Mutations in a minibinder designed against the CSON014326 protein

The target was the CSON014326 protein from Nematocera.

Target sequence: MARNFYDVLQIPLDASQEEIKKSYQNLVLKHHPDKTNTESHTEFIEIDEAWKVLRDPEKRKQYDAELGQSRFDDKPIVHETLKKSDFEYDEESETYYHDCRCGGVYLIPDEFEANEDKAEKSLYIACDECSLVIELEKG

Starting binder sequence: SMRELRAARRYLRELRENLGEARRYLAAVRDDPEMARHAEIFRDAILDFRESIRETEARVRRLAQ

Modelled complex:
Amino acid sequence: MARNFYDVLQIPLDASQEEIKKSYQNLVLKHHPDKTNTESHTEFIEIDEAWKVLRDPEKRKQYDAELGQSRFDDKPIVHETLKKSDFEYDEESETYYHDCRCGGVYLIPDEFEANEDKAEKSLYIACDECSLVIELEKG
Amino acid sequence: SMRELRAARRYLRELRENLGEARRYLAAVRDDPEMARHAEIFRDAILDFRESIRETEARVRRLAQ
């Protein structure tokens, strides 16, 4: 599996903003490139790239959502294929949901609602209680 | 607490050391056109260290009251 930004900064996925900053501070000075060392140059640039995204809570939120979807690159076995019209809207939580047969729910992530008109791929959503996965069709 | 104050003072010393090192790295690369991307990153890092120093100085003052 390819290195993600959390791997680059050597921190867990649930790291706090303070932990992200401290890791960046430690790493940016340890990977100082000299002109003849291309590996150190590459790592230095990667550290900066990871920091510029993860330091910004909005960019981090979008990155995490996209990272979560990348785990489905091998097309999971889906229980059901649904359209957004199959979801109900809960006004109190401001979320779109669909009941799972197990008693849990499938929730459409807020990060992907803004981009649904421009989406090129189906979304995969896992039940919050069991291992079932549904596919949310485009449009 | 006294533990929090000691930790904040330690962190402040580390930040000041890191700022000094970042300035030295910038000086080593700033005039080399092949290292322009590196110089930019060190300038950004220097600003980030200075911000963290200001925040940590304020925290030390609050904890020392």

All structures and binding outcomes described here were computed predictions, not measurements.

1. The first candidate had phenylalanine in place of binder Asn18, asparagine in place of Tyr25 and histidine in place of Phe49. Together they greatly weakened predicted binding relative to the starting design, the initial reference. All three original residues had touched target Leu29, with Tyr25 also hydrogen-bonding to its backbone. No reliable pose emerged. Losing two large aromatic groups may have uncovered this hydrophobic patch.

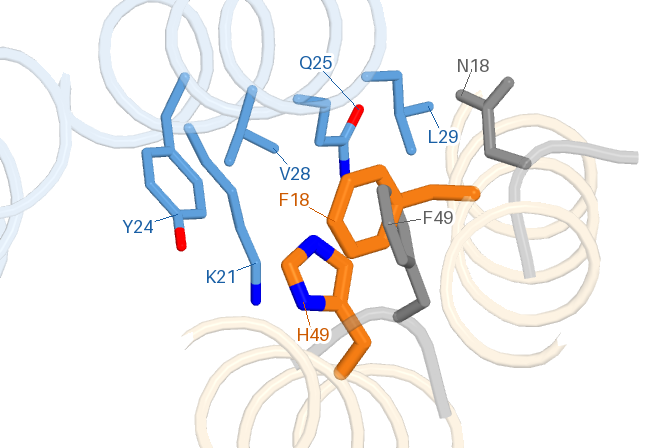
Histidine at binder position 49 and phenylalanine at 18 near target Gln25, Val28 and Leu29, with old side chains gray, new ones orange and target residues blue. Here and below, any dashes link polar atoms that lie close in one sampled model; a bond that most other predictions lack is treated as absent in the text.

2. With tyrosine in place of binder Asp44, phenylalanine in place of Asp48 and aspartate in place of Glu55, predicted recognition of the target was far poorer than in the reference. The original acids had formed salt bridges with target Lys52, Arg55 and Lys21, respectively. The candidate could not be placed with confidence, leaving lost charge pairing and added bulk as possible causes.

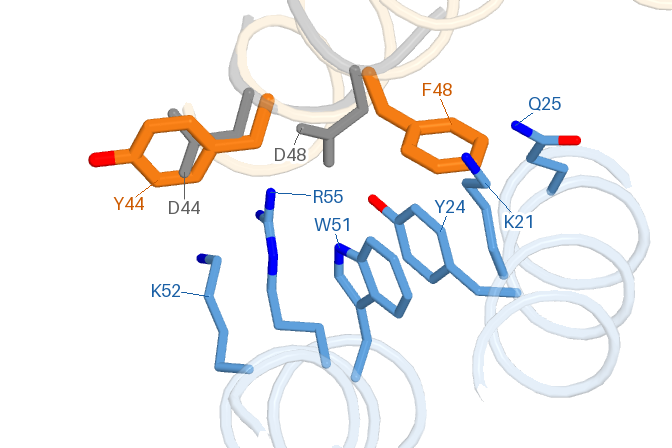
Phenylalanine at binder position 48 and tyrosine at 44, laid onto the earlier pose, near target Trp51, Lys52 and Arg55.

3. In predicted binding, the candidate with alanine in place of binder Asp48 was essentially unchanged. The aspartate had hydrogen-bonded to target Trp51 and paired with Arg55. Alanine instead lay against target Gln25, making a backbone hydrogen bond, while binder Ala45 reached target Tyr24. These gains may have offset the losses. The mutation was not kept.

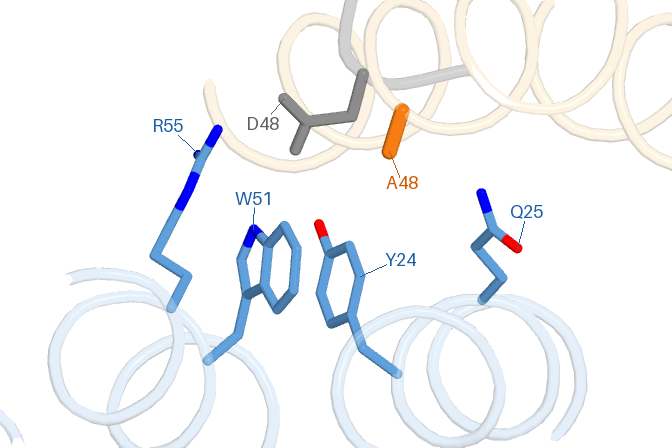
Alanine at binder position 48 with target Tyr24, Gln25, Trp51 and Arg55.

4. Swapped into the reference, alanine in place of binder Asp48, tyrosine in place of Phe49 and valine in place of Ser52 severely impaired predicted binding. Phe49 had rested on target Gln25, Val28 and Leu29, and Ser52 had hydrogen-bonded to Gln25. The model settled on no trustworthy pose. Since the alanine alone was tolerated, suspicion fell on the other two mutations or on the combination.

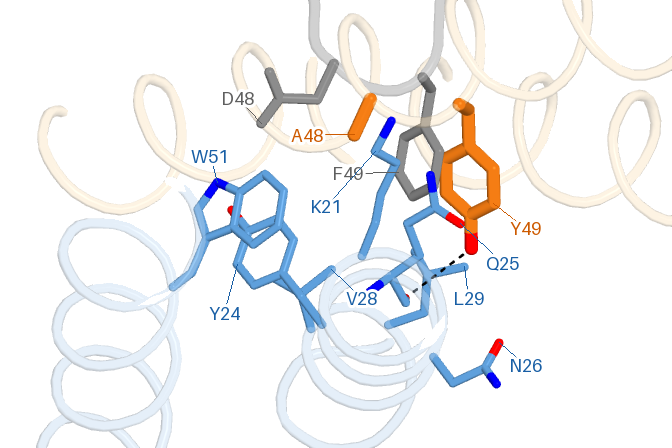
Tyrosine at binder position 49 and alanine at 48 near target Tyr24, Gln25, Val28 and Leu29.

5. As a result of glutamate in place of binder His38, valine in place of Asp44 and leucine in place of Phe49, predicted affinity fell sharply. His38 had nestled among target Pro33, His41 and Phe44, a largely nonpolar setting that probably suited a carboxylate poorly. However, the salt bridge to target Lys52 and the ring at binder position 49 were also removed, and the uncertain pose could not separate these effects.

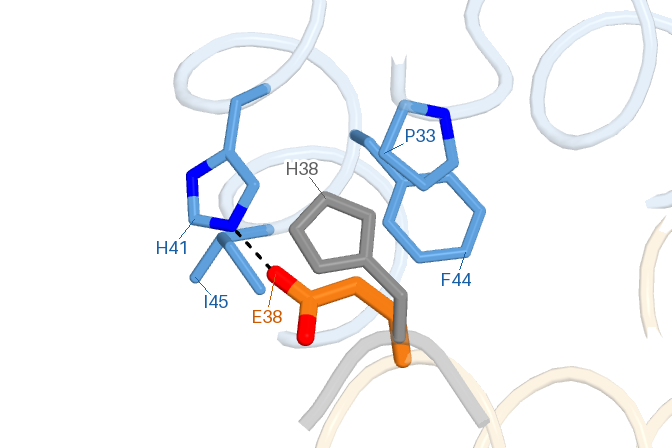
Glutamate at binder position 38 with target Pro33, His41, Phe44 and Ile45.

6. Tryptophan in place of Met35, in the binder's loop, weakened predicted binding. Methionine had touched target Pro33; tryptophan kept that contact and added His41. The contacts did not explain the decline.

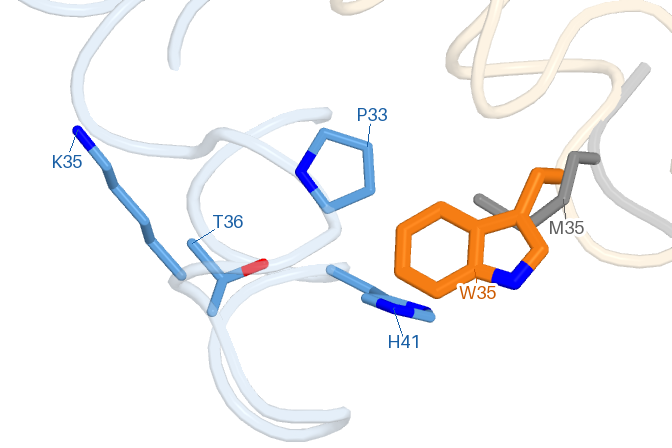
Tryptophan at binder position 35 with target Pro33, Thr36 and His41.

7. With proline in place of binder Asp32, also in the loop, predicted recognition roughly equaled that of the reference. Neither residue made a lasting target contact, although binder Glu21 now touched target Leu29. Any stiffening of the loop brought no evident benefit, and the proline was not retained.

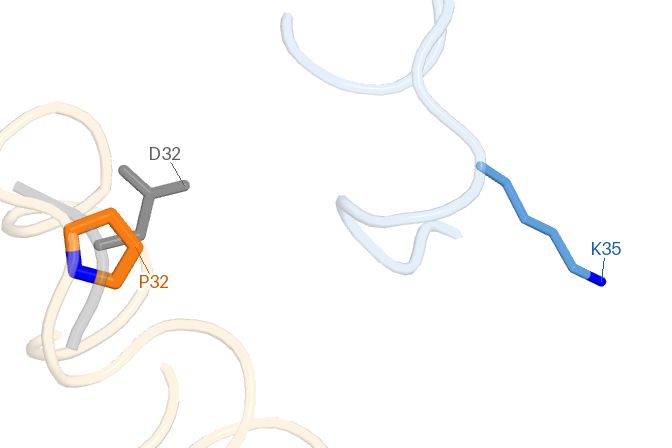
Proline at binder position 32 near target Lys35.

8. The candidate with methionine in place of binder Ala28 showed improved predicted binding. Alanine, in the first helix, had made no consistent target contact, whereas methionine reached target His32 and Pro33. Binder Glu21 and Met35 also gained contacts, with target Leu29 and His41 respectively. The long, flexible, nonpolar side chain apparently bridged a gap to the target loop. This candidate became the reference.

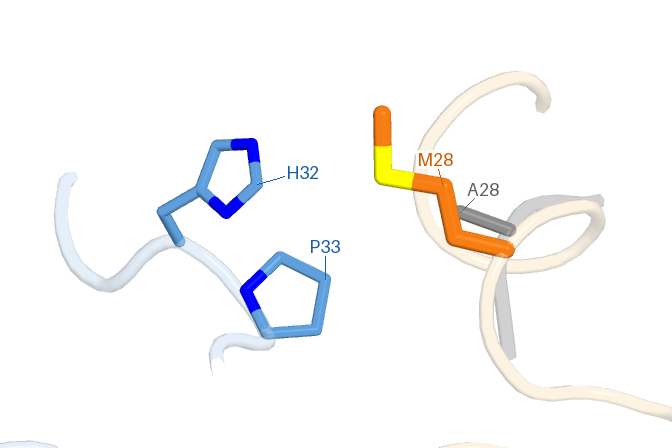
Methionine at binder position 28 with target His32 and Pro33.

9. Introduced into the new reference, tyrosine in place of binder Phe42 boosted predicted binding. Tyrosine, in the second helix, preserved the ring's contacts with target Pro33 and Phe44 and added Leu29, although binder Tyr25 lost its hydrogen bond to the Leu29 backbone. The hydroxyl may have extended the ring's reach without sacrificing aromatic packing. The mutation was carried forward.

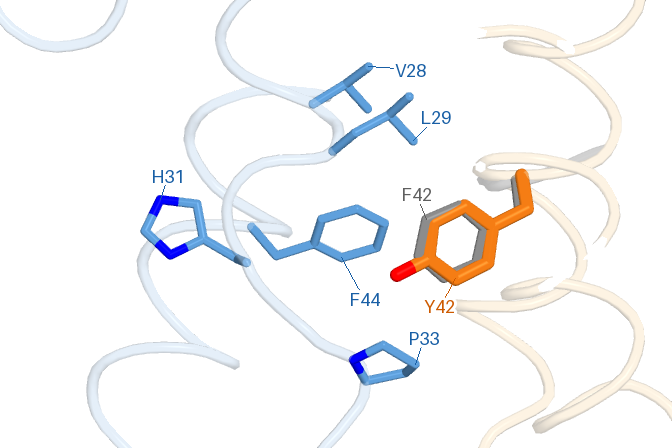
Tyrosine at binder position 42 with target Leu29, His31, Pro33 and Phe44.

10. With leucine in place of binder Phe49, predicted affinity decreased. Phenylalanine had covered target Gln25, Val28 and Leu29, but leucine reached only Gln25. Binder Glu21 and Tyr42 also parted from target Leu29, and binder Glu55 from target Lys21. Hydrophobicity alone seemed insufficient here; the broad ring probably helped seat its neighbors.

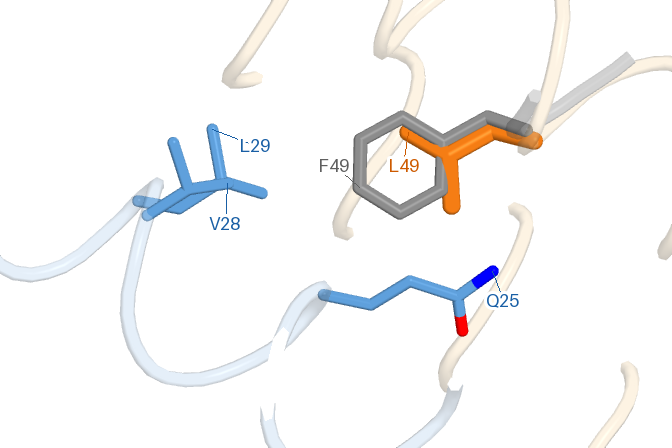
Leucine at binder position 49 with target Gln25, Val28 and Leu29.

11. Isoleucine in place of binder Glu21, histidine in place of Asp44 and alanine in place of Asp48 together strengthened predicted binding. Isoleucine kept the contact with target Leu29. Histidine exchanged a salt bridge with target Lys52 for packing and a hydrogen bond with the target's Asp48. Alanine gave up target Trp51 and Arg55 for Tyr24 and Gln25, while binder Ala45 gained Tyr24 and Tyr42 moved from target Leu29 to Val28. The second helix may have settled more closely, but no single mutation could be credited. All three entered the reference.

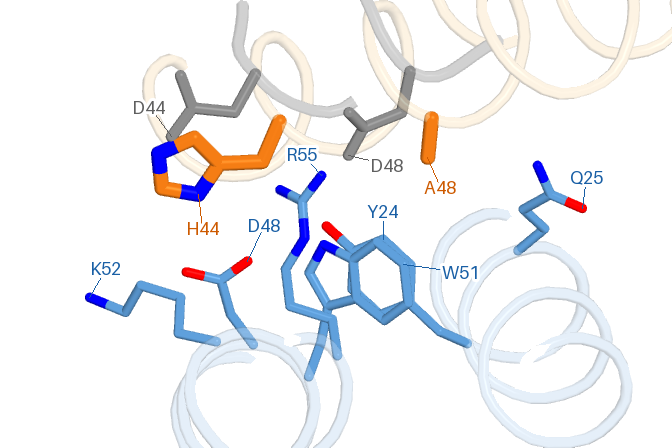
Alanine at binder position 48 and histidine at 44 with target Tyr24, Gln25, Asp48 and Lys52.

12. With glutamate in place of binder Ile21, valine in place of Ala22 and phenylalanine in place of Tyr25, predicted recognition was about equal to that of the reference. Position 21 still touched target Leu29, and valine met it more fully than alanine had. Phenylalanine retained tyrosine's contacts with target Leu29, His32 and Pro33, suggesting that the ring mattered more than its hydroxyl. None of these mutations was adopted.

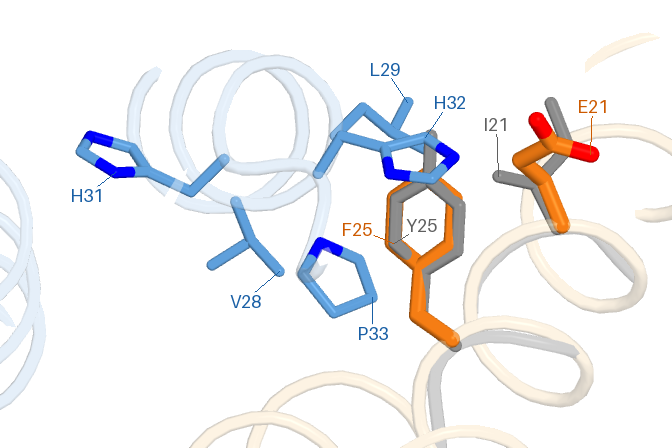
Phenylalanine at binder position 25 and glutamate at 21 near target Leu29, His32 and Pro33.

13. In predicted binding, the candidate with leucine in place of binder Ala48 was impaired. Leucine added target Lys21 and Trp51 to alanine's contacts, but hydrogen bonds were lost between binder His44 and target Asp48 and between the binder's Ala45 backbone and target Tyr24. The extra bulk may have shifted the helix away from its better fit.

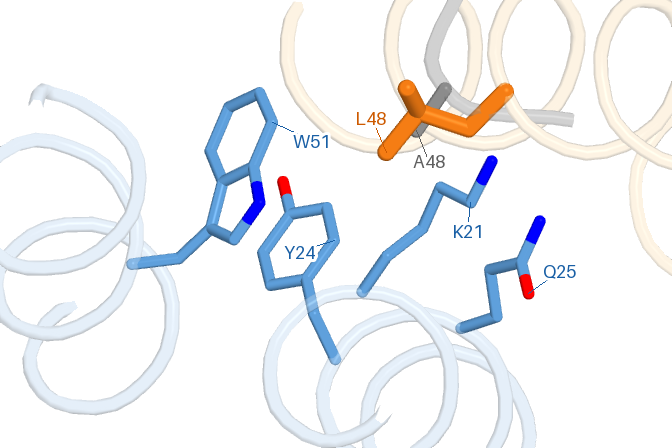
Leucine at binder position 48 with target Lys21, Tyr24, Gln25 and Trp51.

14. Placed in the reference, glutamate in place of binder Ala48 severely impaired predicted binding. It reached target Lys21 and Trp51 and formed a salt bridge with Arg55. Meanwhile binder Tyr42 lost target Val28, Ala45 lost its packing against Tyr24, and Glu51 lost its salt bridge with Lys21. Because aspartate had matched alanine in the starting design, length seemed a likelier problem than charge alone.

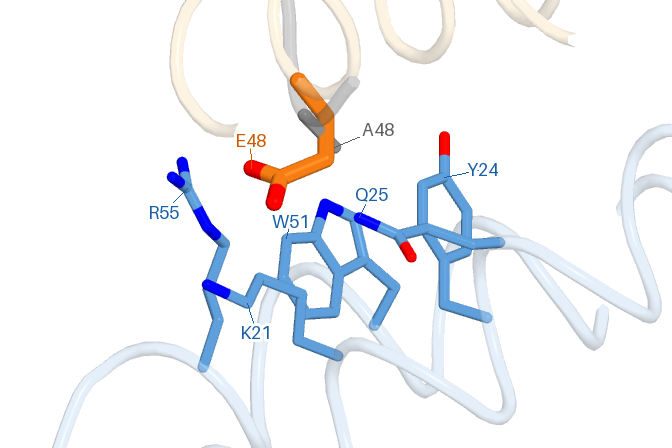
Glutamate at binder position 48 with target Lys21, Tyr24, Trp51 and Arg55.

15. As a result of valine in place of binder Ile21, isoleucine in place of Arg37 and aspartate in place of Ala48, predicted affinity declined. Valine still touched target Leu29, and isoleucine kept target Ile45 but lacked arginine's salt bridge with Glu49. Aspartate contacted target Tyr24, Gln25 and Trp51. Binder Tyr42, Ala45 and Glu51 lost the same contacts as in the preceding candidate, implicating position 48 without isolating it.

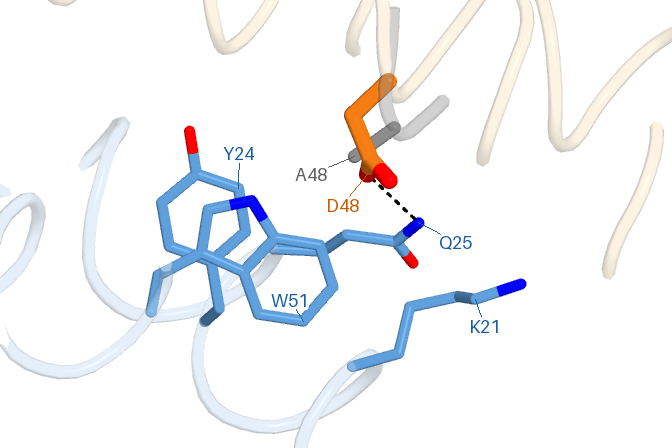
Aspartate at binder position 48 with target Tyr24, Gln25 and Trp51.

16. Glutamine in place of binder Arg37 left predicted binding much as it was. Glutamine maintained the contact with target Ile45 but not the salt bridge with Glu49, which therefore seemed dispensable. The reference kept its arginine.

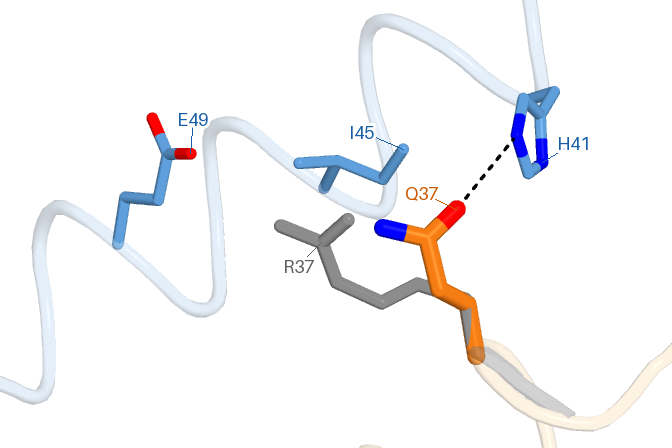
Glutamine at binder position 37 with target His41, Ile45 and Glu49.

The best design was candidate 11, carrying Ile21, Met28, Tyr42, His44 and Ala48. It had a confidently modelled interface and was predicted to bind far better than the starting design.

Final binder sequence: SMRELRAARRYLRELRENLGIARRYLAMVRDDPEMARHAEIYRHAILAFRESIRETEARVRRLAQ

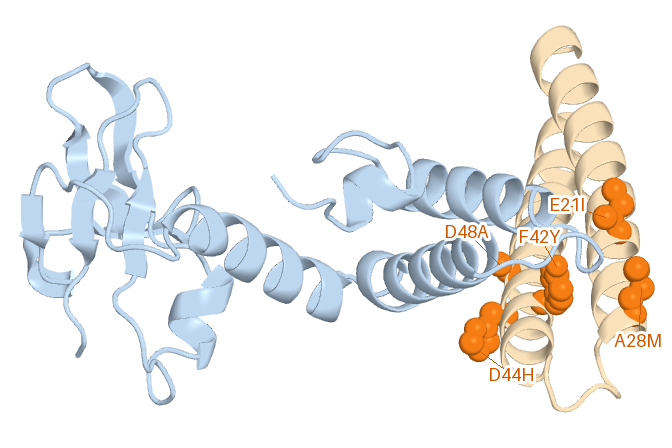
The final complex, with the target pale blue, the binder pale orange and side chains that differ from the start as orange spheres.

Overall, the predictions favored broad nonpolar coverage of target Val28, Leu29, His32, Pro33 and Phe44. On the binder, this meant an aromatic ring at 25, methionine at 28, phenylalanine at 49 and tyrosine at 42, which in the final model also hydrogen-bonded to the backbone of target His31. Binder His38 and Ile41 completed the packing around target Phe44, though neither was tested alone.

Near target Tyr24 and Gln25, the predictions favored a short side chain at binder position 48, with alanine in the best design. Polar partners flanked it: binder His44 met target Asp48, Ser52 met Gln25, and Glu51 and Glu55 met Lys21. Binder positions 21, 32 and 37 appeared more tolerant. The predictions disfavored leucine or glutamate at 48, tryptophan at 35 and leucine at 49, and an extra contact or salt bridge was no gain when it came at the expense of the surrounding fit.